Nanobody design against a Haematobacter response regulator

Target, a response regulator from Haematobacter (possibly one domain of it): MSSAISGKMLSGKNILIVEDEAILALDLTFAMEDMGASVIGPCHRLRRALEMLGKGQIDGAILDVDLAGEAVFPLADDLVLRHIPIVFHTGRHNSGELTRRYKGSAVCAKPTQPESVALTLAALIDNEVEIPPGFSGH

Starting nanobody, numbered sequentially rather than by an antibody scheme: QVQLVESGGGLVQPGRSLRLSCAASGYTSAILLYAWYRQAPGKQRELVASITKSGRTDYADSVKGRFTISRDNGKNTVYLQMNSLKPEDTAVYYCNVPDLGYWGQGTQVTVSS

Modelled complex:
């Protein structure tokens, strides 16, 4: 039984998690599921995450920028091409650079709590609603 | 150097109302989302309500219908209107900007006869 407070913000959404730290990956998974999401992964390696792109619908992604010495940018580039919102979860002080390169993304600096990462992603997905010019919610 | 300043807490009788405010200073961009959390003695901090930049809201089941979150984007301020307060609502309430990791200092709400 879902125990998420509202349990509704990510209901019906498929969320890719790419994180090489096992306990953090599990905590992120619980946070997404508590908000009603289904989790794809978590993937601990870039190659596995790239494989998952071809297997089904992904509505949002959590990407660890510090993924075990692997550059996550090929994955992030592909997600952007697919119009999939990204939250970068990073231990580095590079938030401005990431948001300039990946407009529409958000950055959560470690150690941001998993629930805060989930809320941030939910807000990004909310912002992706197509609205005609001049009628955007501000 | 962003600060979240909360106000509006206090001691009230059951059935009464309080309105919490949280002003974000030192930040020039529109904030993506605000959250209110609360923590009762001996309990884990729990999410109470959230509001996105577009104005979409979400609430914990225990407060739905009694609490209303709202925001004024021009003032970078978020509010929590708490009606029909119950002893179970007694907690320290925290304002939070989840993506930026900022927290207010907390404001005590005590509901007691």

All structures, and every verdict on whether binding rises, falls or holds, come from computation rather than measurement.

1. Problem: The starting nanobody is the template. Its Leu32 (CDR1) rests on target Ala123 and Leu124, Tyr59 (CDR2) grazes target Ile5 and Ser6, and Asp99 (CDR3) meets target Thr120 through packing and a backbone hydrogen bond. What does L32T/Y59W/D99S do? Solution: Predicted binding is far weaker, with no reliable placement on the target. Shortening two contacting side chains may loosen the hold on the target helix, but the edits cannot be judged separately.

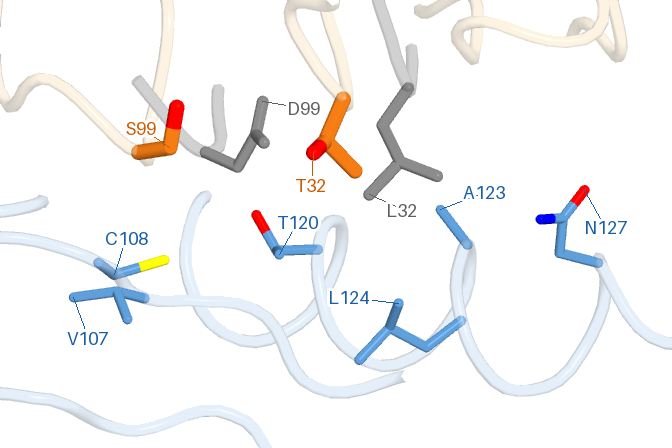
L32T and D99S near target Thr120, Ala123 and Leu124, with old side chains gray, new ones orange and target residues blue. These views use one predicted model apiece and draw its polar contacts as dashes; only those that persist from model to model count as bonds in the text.

2. Problem: Binder Leu32 covers target Ala123 and Leu124, while Lys53 (CDR2) only brushes target His138. How does L32I/K53Q fare? Solution: This mutant is predicted to bind much worse, and its position is uncertain. Since Lys53 makes so little contact, suspicion falls on isoleucine, which is as hydrophobic as leucine but branches closer to the backbone.

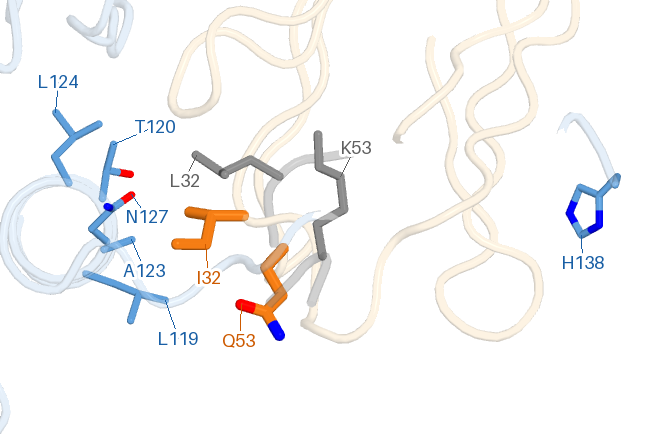
L32I and K53Q with target Ala123, Leu124 and His138.

3. Problem: In CDR2, Ser54 hydrogen-bonds to target Asp126, and Asp58 lies against target Met9. What follows from S54G/D58K? Solution: The modelled interface deteriorates sharply, leaving no trustworthy pose. Glycine has no hydroxyl to offer Asp126, and lysine brings extra length and opposite charge beside Met9; either could be responsible.

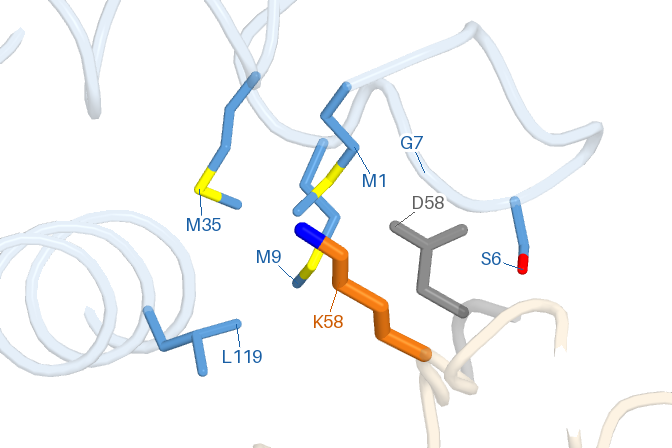
D58K near target Gly7 and Met9.

4. Problem: Binder Leu33 (CDR1) sits on target Leu119 and Ala123, and Tyr59 skims target Ile5 and Ser6. What is the effect of L33F/Y59H? Solution: Predicted affinity is far lower, and no dependable complex emerges. A rigid phenyl ring may be too bulky for leucine's place against the helix, though the histidine could contribute.

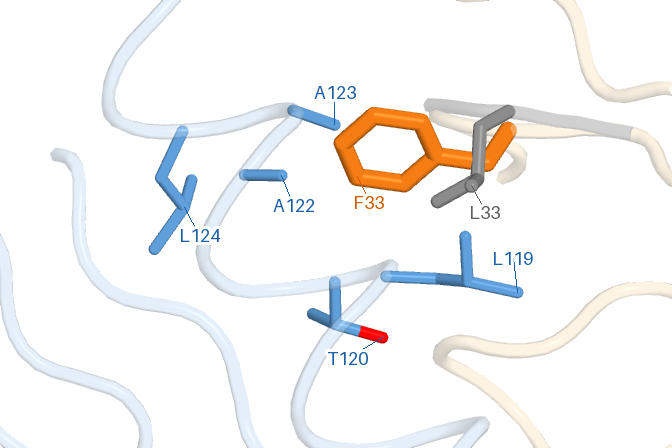
L33F, laid onto the template's pose, beside target Leu119 and Ala123.

5. Problem: Binder Leu33 contacts target Leu119 and Ala123, whereas Ser50 (CDR2) hardly reaches target Met9 and Leu119. What happens with L33I/S50M? Solution: Predicted binding is stronger, and this mutant becomes the template. Ile33 keeps both of leucine's partners, Met50 packs against Met9 and Leu119, and binder Arg56 now meets Met9 too. Methionine plausibly fills hydrophobic space that serine leaves open, although neither edit is tested alone.

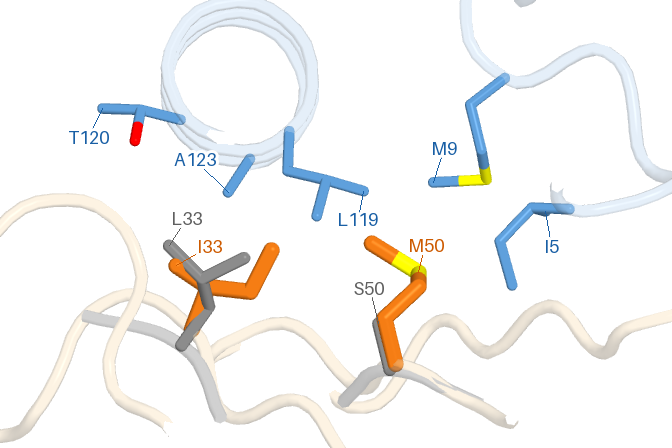
L33I and S50M with target Met9, Leu119 and Ala123.

6. Problem: Binder Leu32 lies on target Ala123 and Leu124, and Tyr59 now has backbone hydrogen bonding with target Ser6. How does L32A/Y59F compare? Solution: The pair is predicted to diminish binding greatly, and the docking becomes unreliable. Phenylalanine retains the ring and backbone of tyrosine, so the likelier cause is alanine's inability to cover the hydrophobic patch.

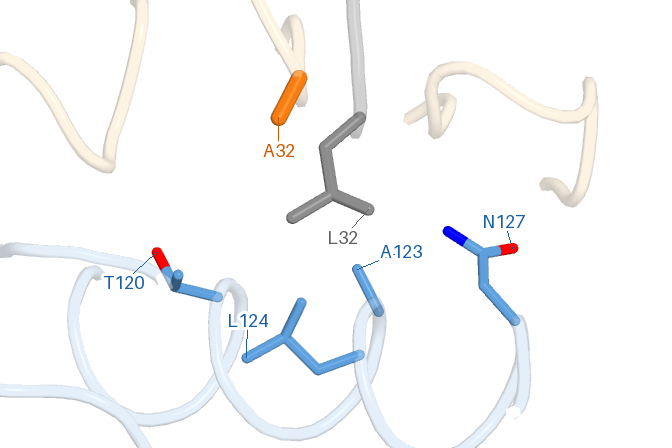
L32A near target Ala123 and Leu124.

7. Problem: Binder Ile33 touches target Leu119 and Ala123, and Tyr59 has its backbone link to target Ser6. What comes of I33L/Y59H? Solution: The modelled interface improves, and both edits enter the template. Leu33 reaches target Thr120 as well as Leu119 and Ala123, perhaps reflecting a better fit. His59 has no steady target contact, so the Ser6 link appears dispensable. Its acceptance here also points to Phe33 as the trouble in mutant 4.

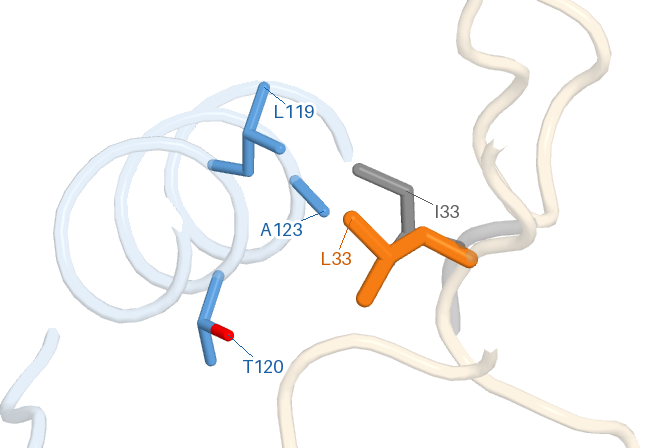
I33L against target Leu119, Thr120 and Ala123.

8. Problem: Binder Lys53 lightly touches target Asn127, while Arg56 (CDR2) packs against target Met9 and Asp126 and forms a salt bridge with the latter. What does K53Q/R56M change? Solution: Predicted affinity is lower, so the template stays. Gln53 still just grazes Asn127, and Met56 keeps both packing partners but cannot form the salt bridge. That lost charge pairing is the probable cost. The pose survives with Gln53, which strengthens the case against Ile32 in mutant 2.

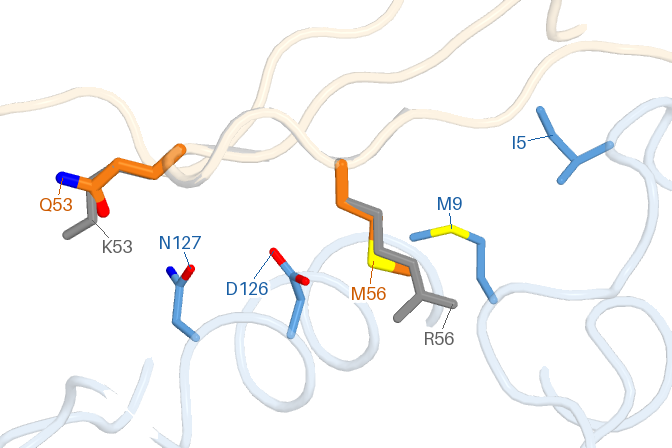
R56M and K53Q with target Met9, Asp126 and Asn127.

9. Problem: Binder Leu33 spans target Leu119, Thr120 and Ala123, and Thr52 (CDR2) packs against target Ala123 and Asp126, hydrogen-bonding to the aspartate. How does L33I/T52S turn out? Solution: Predicted binding is much weaker, without a credible pose. Ile33 is tolerated in mutant 5, so Ser52, or the combination, is suspect. Serine keeps a hydroxyl but lacks threonine's methyl group, hinting that packing matters here.

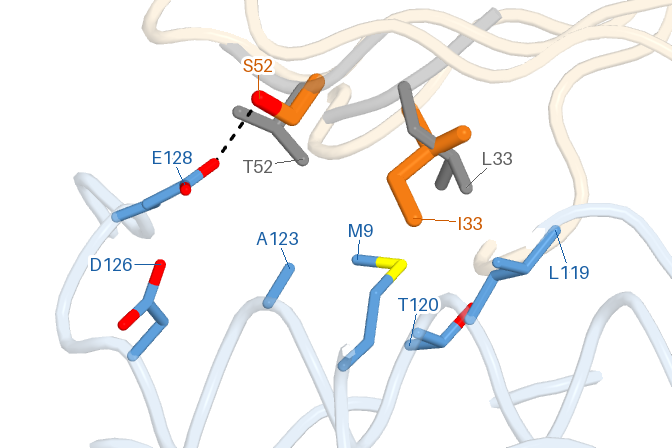
L33I and T52S near target Leu119, Ala123 and Asp126.

10. Problem: Binder Met50 contacts target Met9 and Leu119, and Thr52 meets target Ala123 and hydrogen-bonds to Asp126. Binder Asp58 touches target Ile5, Gly7 and Met9, with a hydrogen bond to the Gly7 backbone. What does M50S/T52F/D58N do? Solution: It is predicted to boost binding and becomes the template. Phe52 gives up the hydrogen bond but lies across Ala122, Ala123 and Asp126. Ser50 scarcely reaches its partners, Asn58 keeps only Met9, and binder Arg56 leaves Met9. The small alanines probably leave room for a ring to pack against the helix, outweighing these losses, though no mutant isolates that edit.

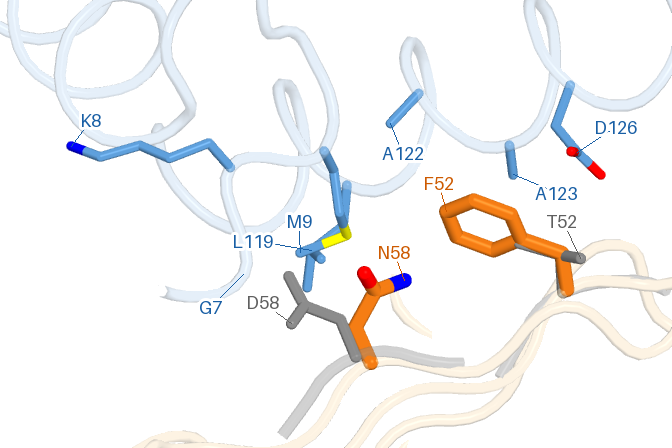
T52F and D58N with target Met9, Ala122, Ala123 and Asp126.

11. Problem: Binder Phe52 covers target Ala122, Ala123 and Asp126, and Ser54 hydrogen-bonds to that aspartate. What is the result of F52E/S54T? Solution: Predicted affinity is much lower, and the binder finds no convincing position. Glutamate would put negative charge on a nonpolar patch beside Asp126, a likely mismatch. Threonine retains a hydroxyl, but its own effect is unknown.

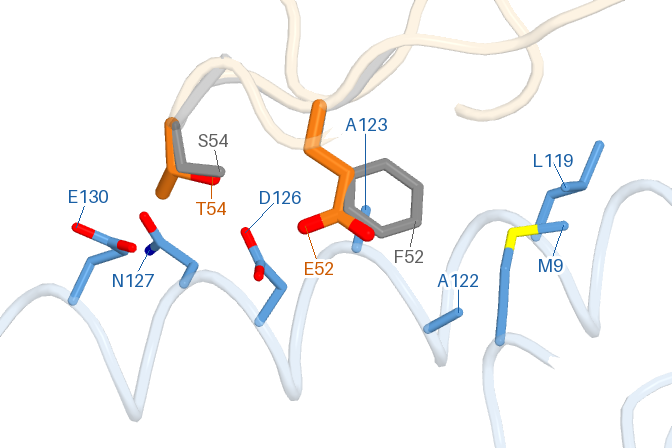
F52E and S54T, laid onto the template's pose, near target Ala122, Ala123 and Asp126.

12. Problem: Binder Ser54 bonds to target Asp126, Pro98 (CDR3) rests on target Ser116 and Leu119, and Asp99 engages target Thr120. How does S54I/P98A/D99N perform? Solution: The mutant is predicted to bind far worse, with its pose in doubt. Isoleucine cannot replace serine's hydrogen bond, alanine may make CDR3 floppier, and asparagine removes a charge. Any of these could contribute.

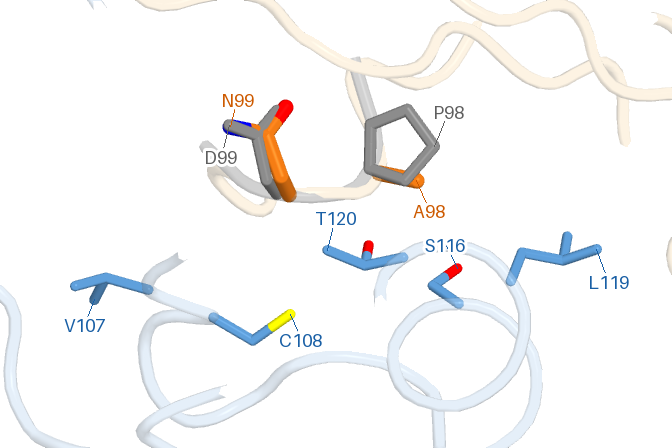
D99N and P98A beside target Ser116, Leu119 and Thr120.

13. Problem: Binder Leu32 and Leu33 together cover target Leu119, Ala123 and Leu124, while Ser50 sits at the fringe of target Met9 and Leu119. What about L32M/L33T/S50L? Solution: The modelled interface deteriorates severely, and no binding mode is well supported. Reshaping one leucine and making the other smaller and polar may disrupt the hydrophobic core. Position 50 accepts methionine earlier, but a branched leucine could crowd it in this template.

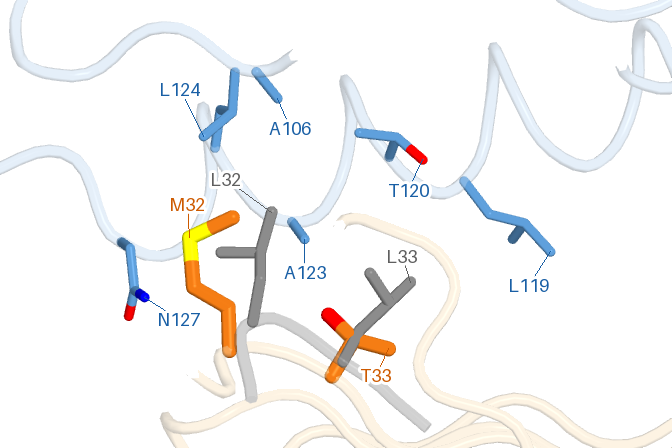
L32M and L33T near target Leu119, Ala123 and Leu124.

14. Problem: Binder Leu33 contacts target Leu119 and Ala123, Ser54 bonds to target Asp126, and Pro98 meets target Ser116 and Leu119. What does L33F/S54L/P98L bring? Solution: Predicted binding is far weaker, and the arrangement of the chains is unresolved. Larger side chains at 33 and 98 may compete for room around Leu119, while Leu54 offers Asp126 no polar partner.

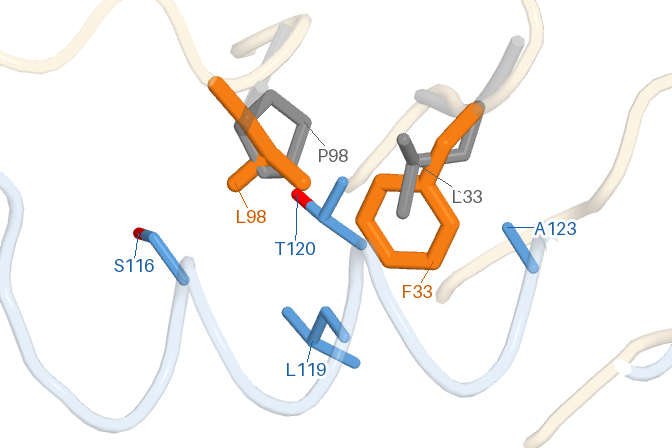
P98L and L33F, laid onto the template's pose, with target Ser116, Leu119 and Ala123.

15. Problem: Binder Phe52 lies over target Ala122, Ala123 and Asp126, Ser54 bonds to Asp126, and Pro98 touches target Ser116 and Leu119. How does F52M/S54Y/P98Y fare? Solution: These edits are predicted to diminish binding heavily, yielding no reliable complex. Methionine lacks the ring's flat face, and the tyrosines may be too large for sites held by compact residues. Their separate effects remain unknown.

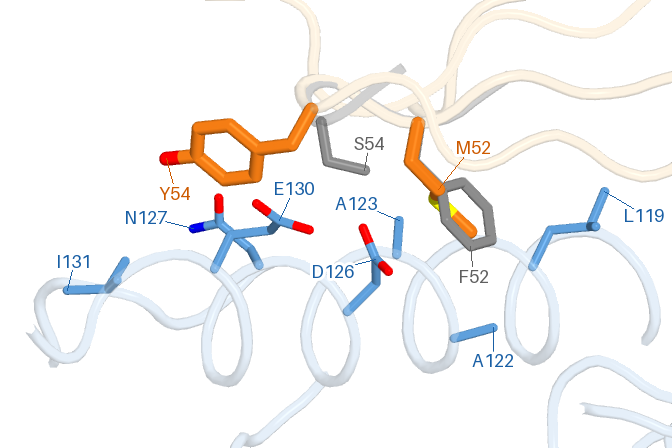
F52M and S54Y, laid onto the template's pose, beside target Ala122, Ala123 and Asp126.

16. Problem: Binder Leu33 packs against target Leu119 and Ala123, and Asn58 against target Met9. What is the effect of L33G/N58V? Solution: Predicted affinity is far lower, and the model cannot place the binder with confidence. Glycine probably leaves a gap in the hydrophobic core, though valine may also play a part.

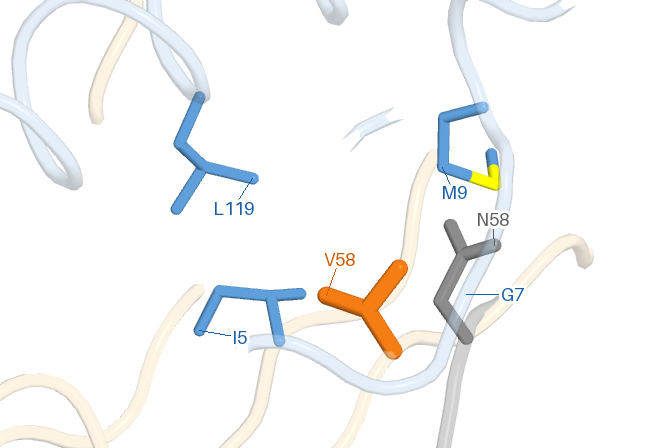
N58V near target Gly7 and Met9.

The best design is mutant 10, which differs from the start by T52F/D58N/Y59H. It has a confidently modelled interface and is predicted to bind far better than the starting nanobody.

Its sequence: QVQLVESGGGLVQPGRSLRLSCAASGYTSAILLYAWYRQAPGKQRELVASIFKSGRTNHADSVKGRFTISRDNGKNTVYLQMNSLKPEDTAVYYCNVPDLGYWGQGTQVTVSS

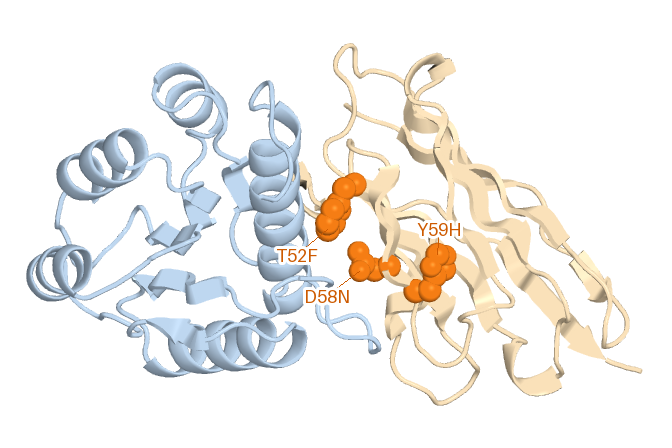
The whole final complex, with the target pale blue, the binder pale orange and side chains that differ from the start as orange spheres.

The predictions favor a binder that fits closely along the target helix from Glu115 to Asp126, with hydrophobic packing in the middle and polar contacts at the ends. They favor leucine at binder position 32, over target Ala123 and Leu124, and leucine or, in some settings, isoleucine at 33, over Leu119 and Ala123. At 52 the best design lays a phenylalanine across Ala122 and Ala123. Target Asp126 is best served by a small hydrogen-bond donor, binder Ser54, and a positive charge, binder Arg56.

Toward the helix's other end, binder Tyr37 hydrogen-bonds to target Glu115 and binder Leu47 packs against Glu115 and Leu119; neither framework residue is varied. Compact binder Pro98 fits against Ser116 and Leu119, and Asp99 holds Thr120. There is more latitude near the target's N-terminal segment, where improved designs carry serine or methionine at binder position 50, aspartate or asparagine at 58, and tyrosine or histidine at 59.

The predictions argue against replacing binder Leu32, Ser54, Pro98 or Asp99, against aromatic, polar or very small residues at 33, against an acid at 52, and against removing the charge at 56. Because every mutant combines edits, these preferences are inferences rather than isolated effects.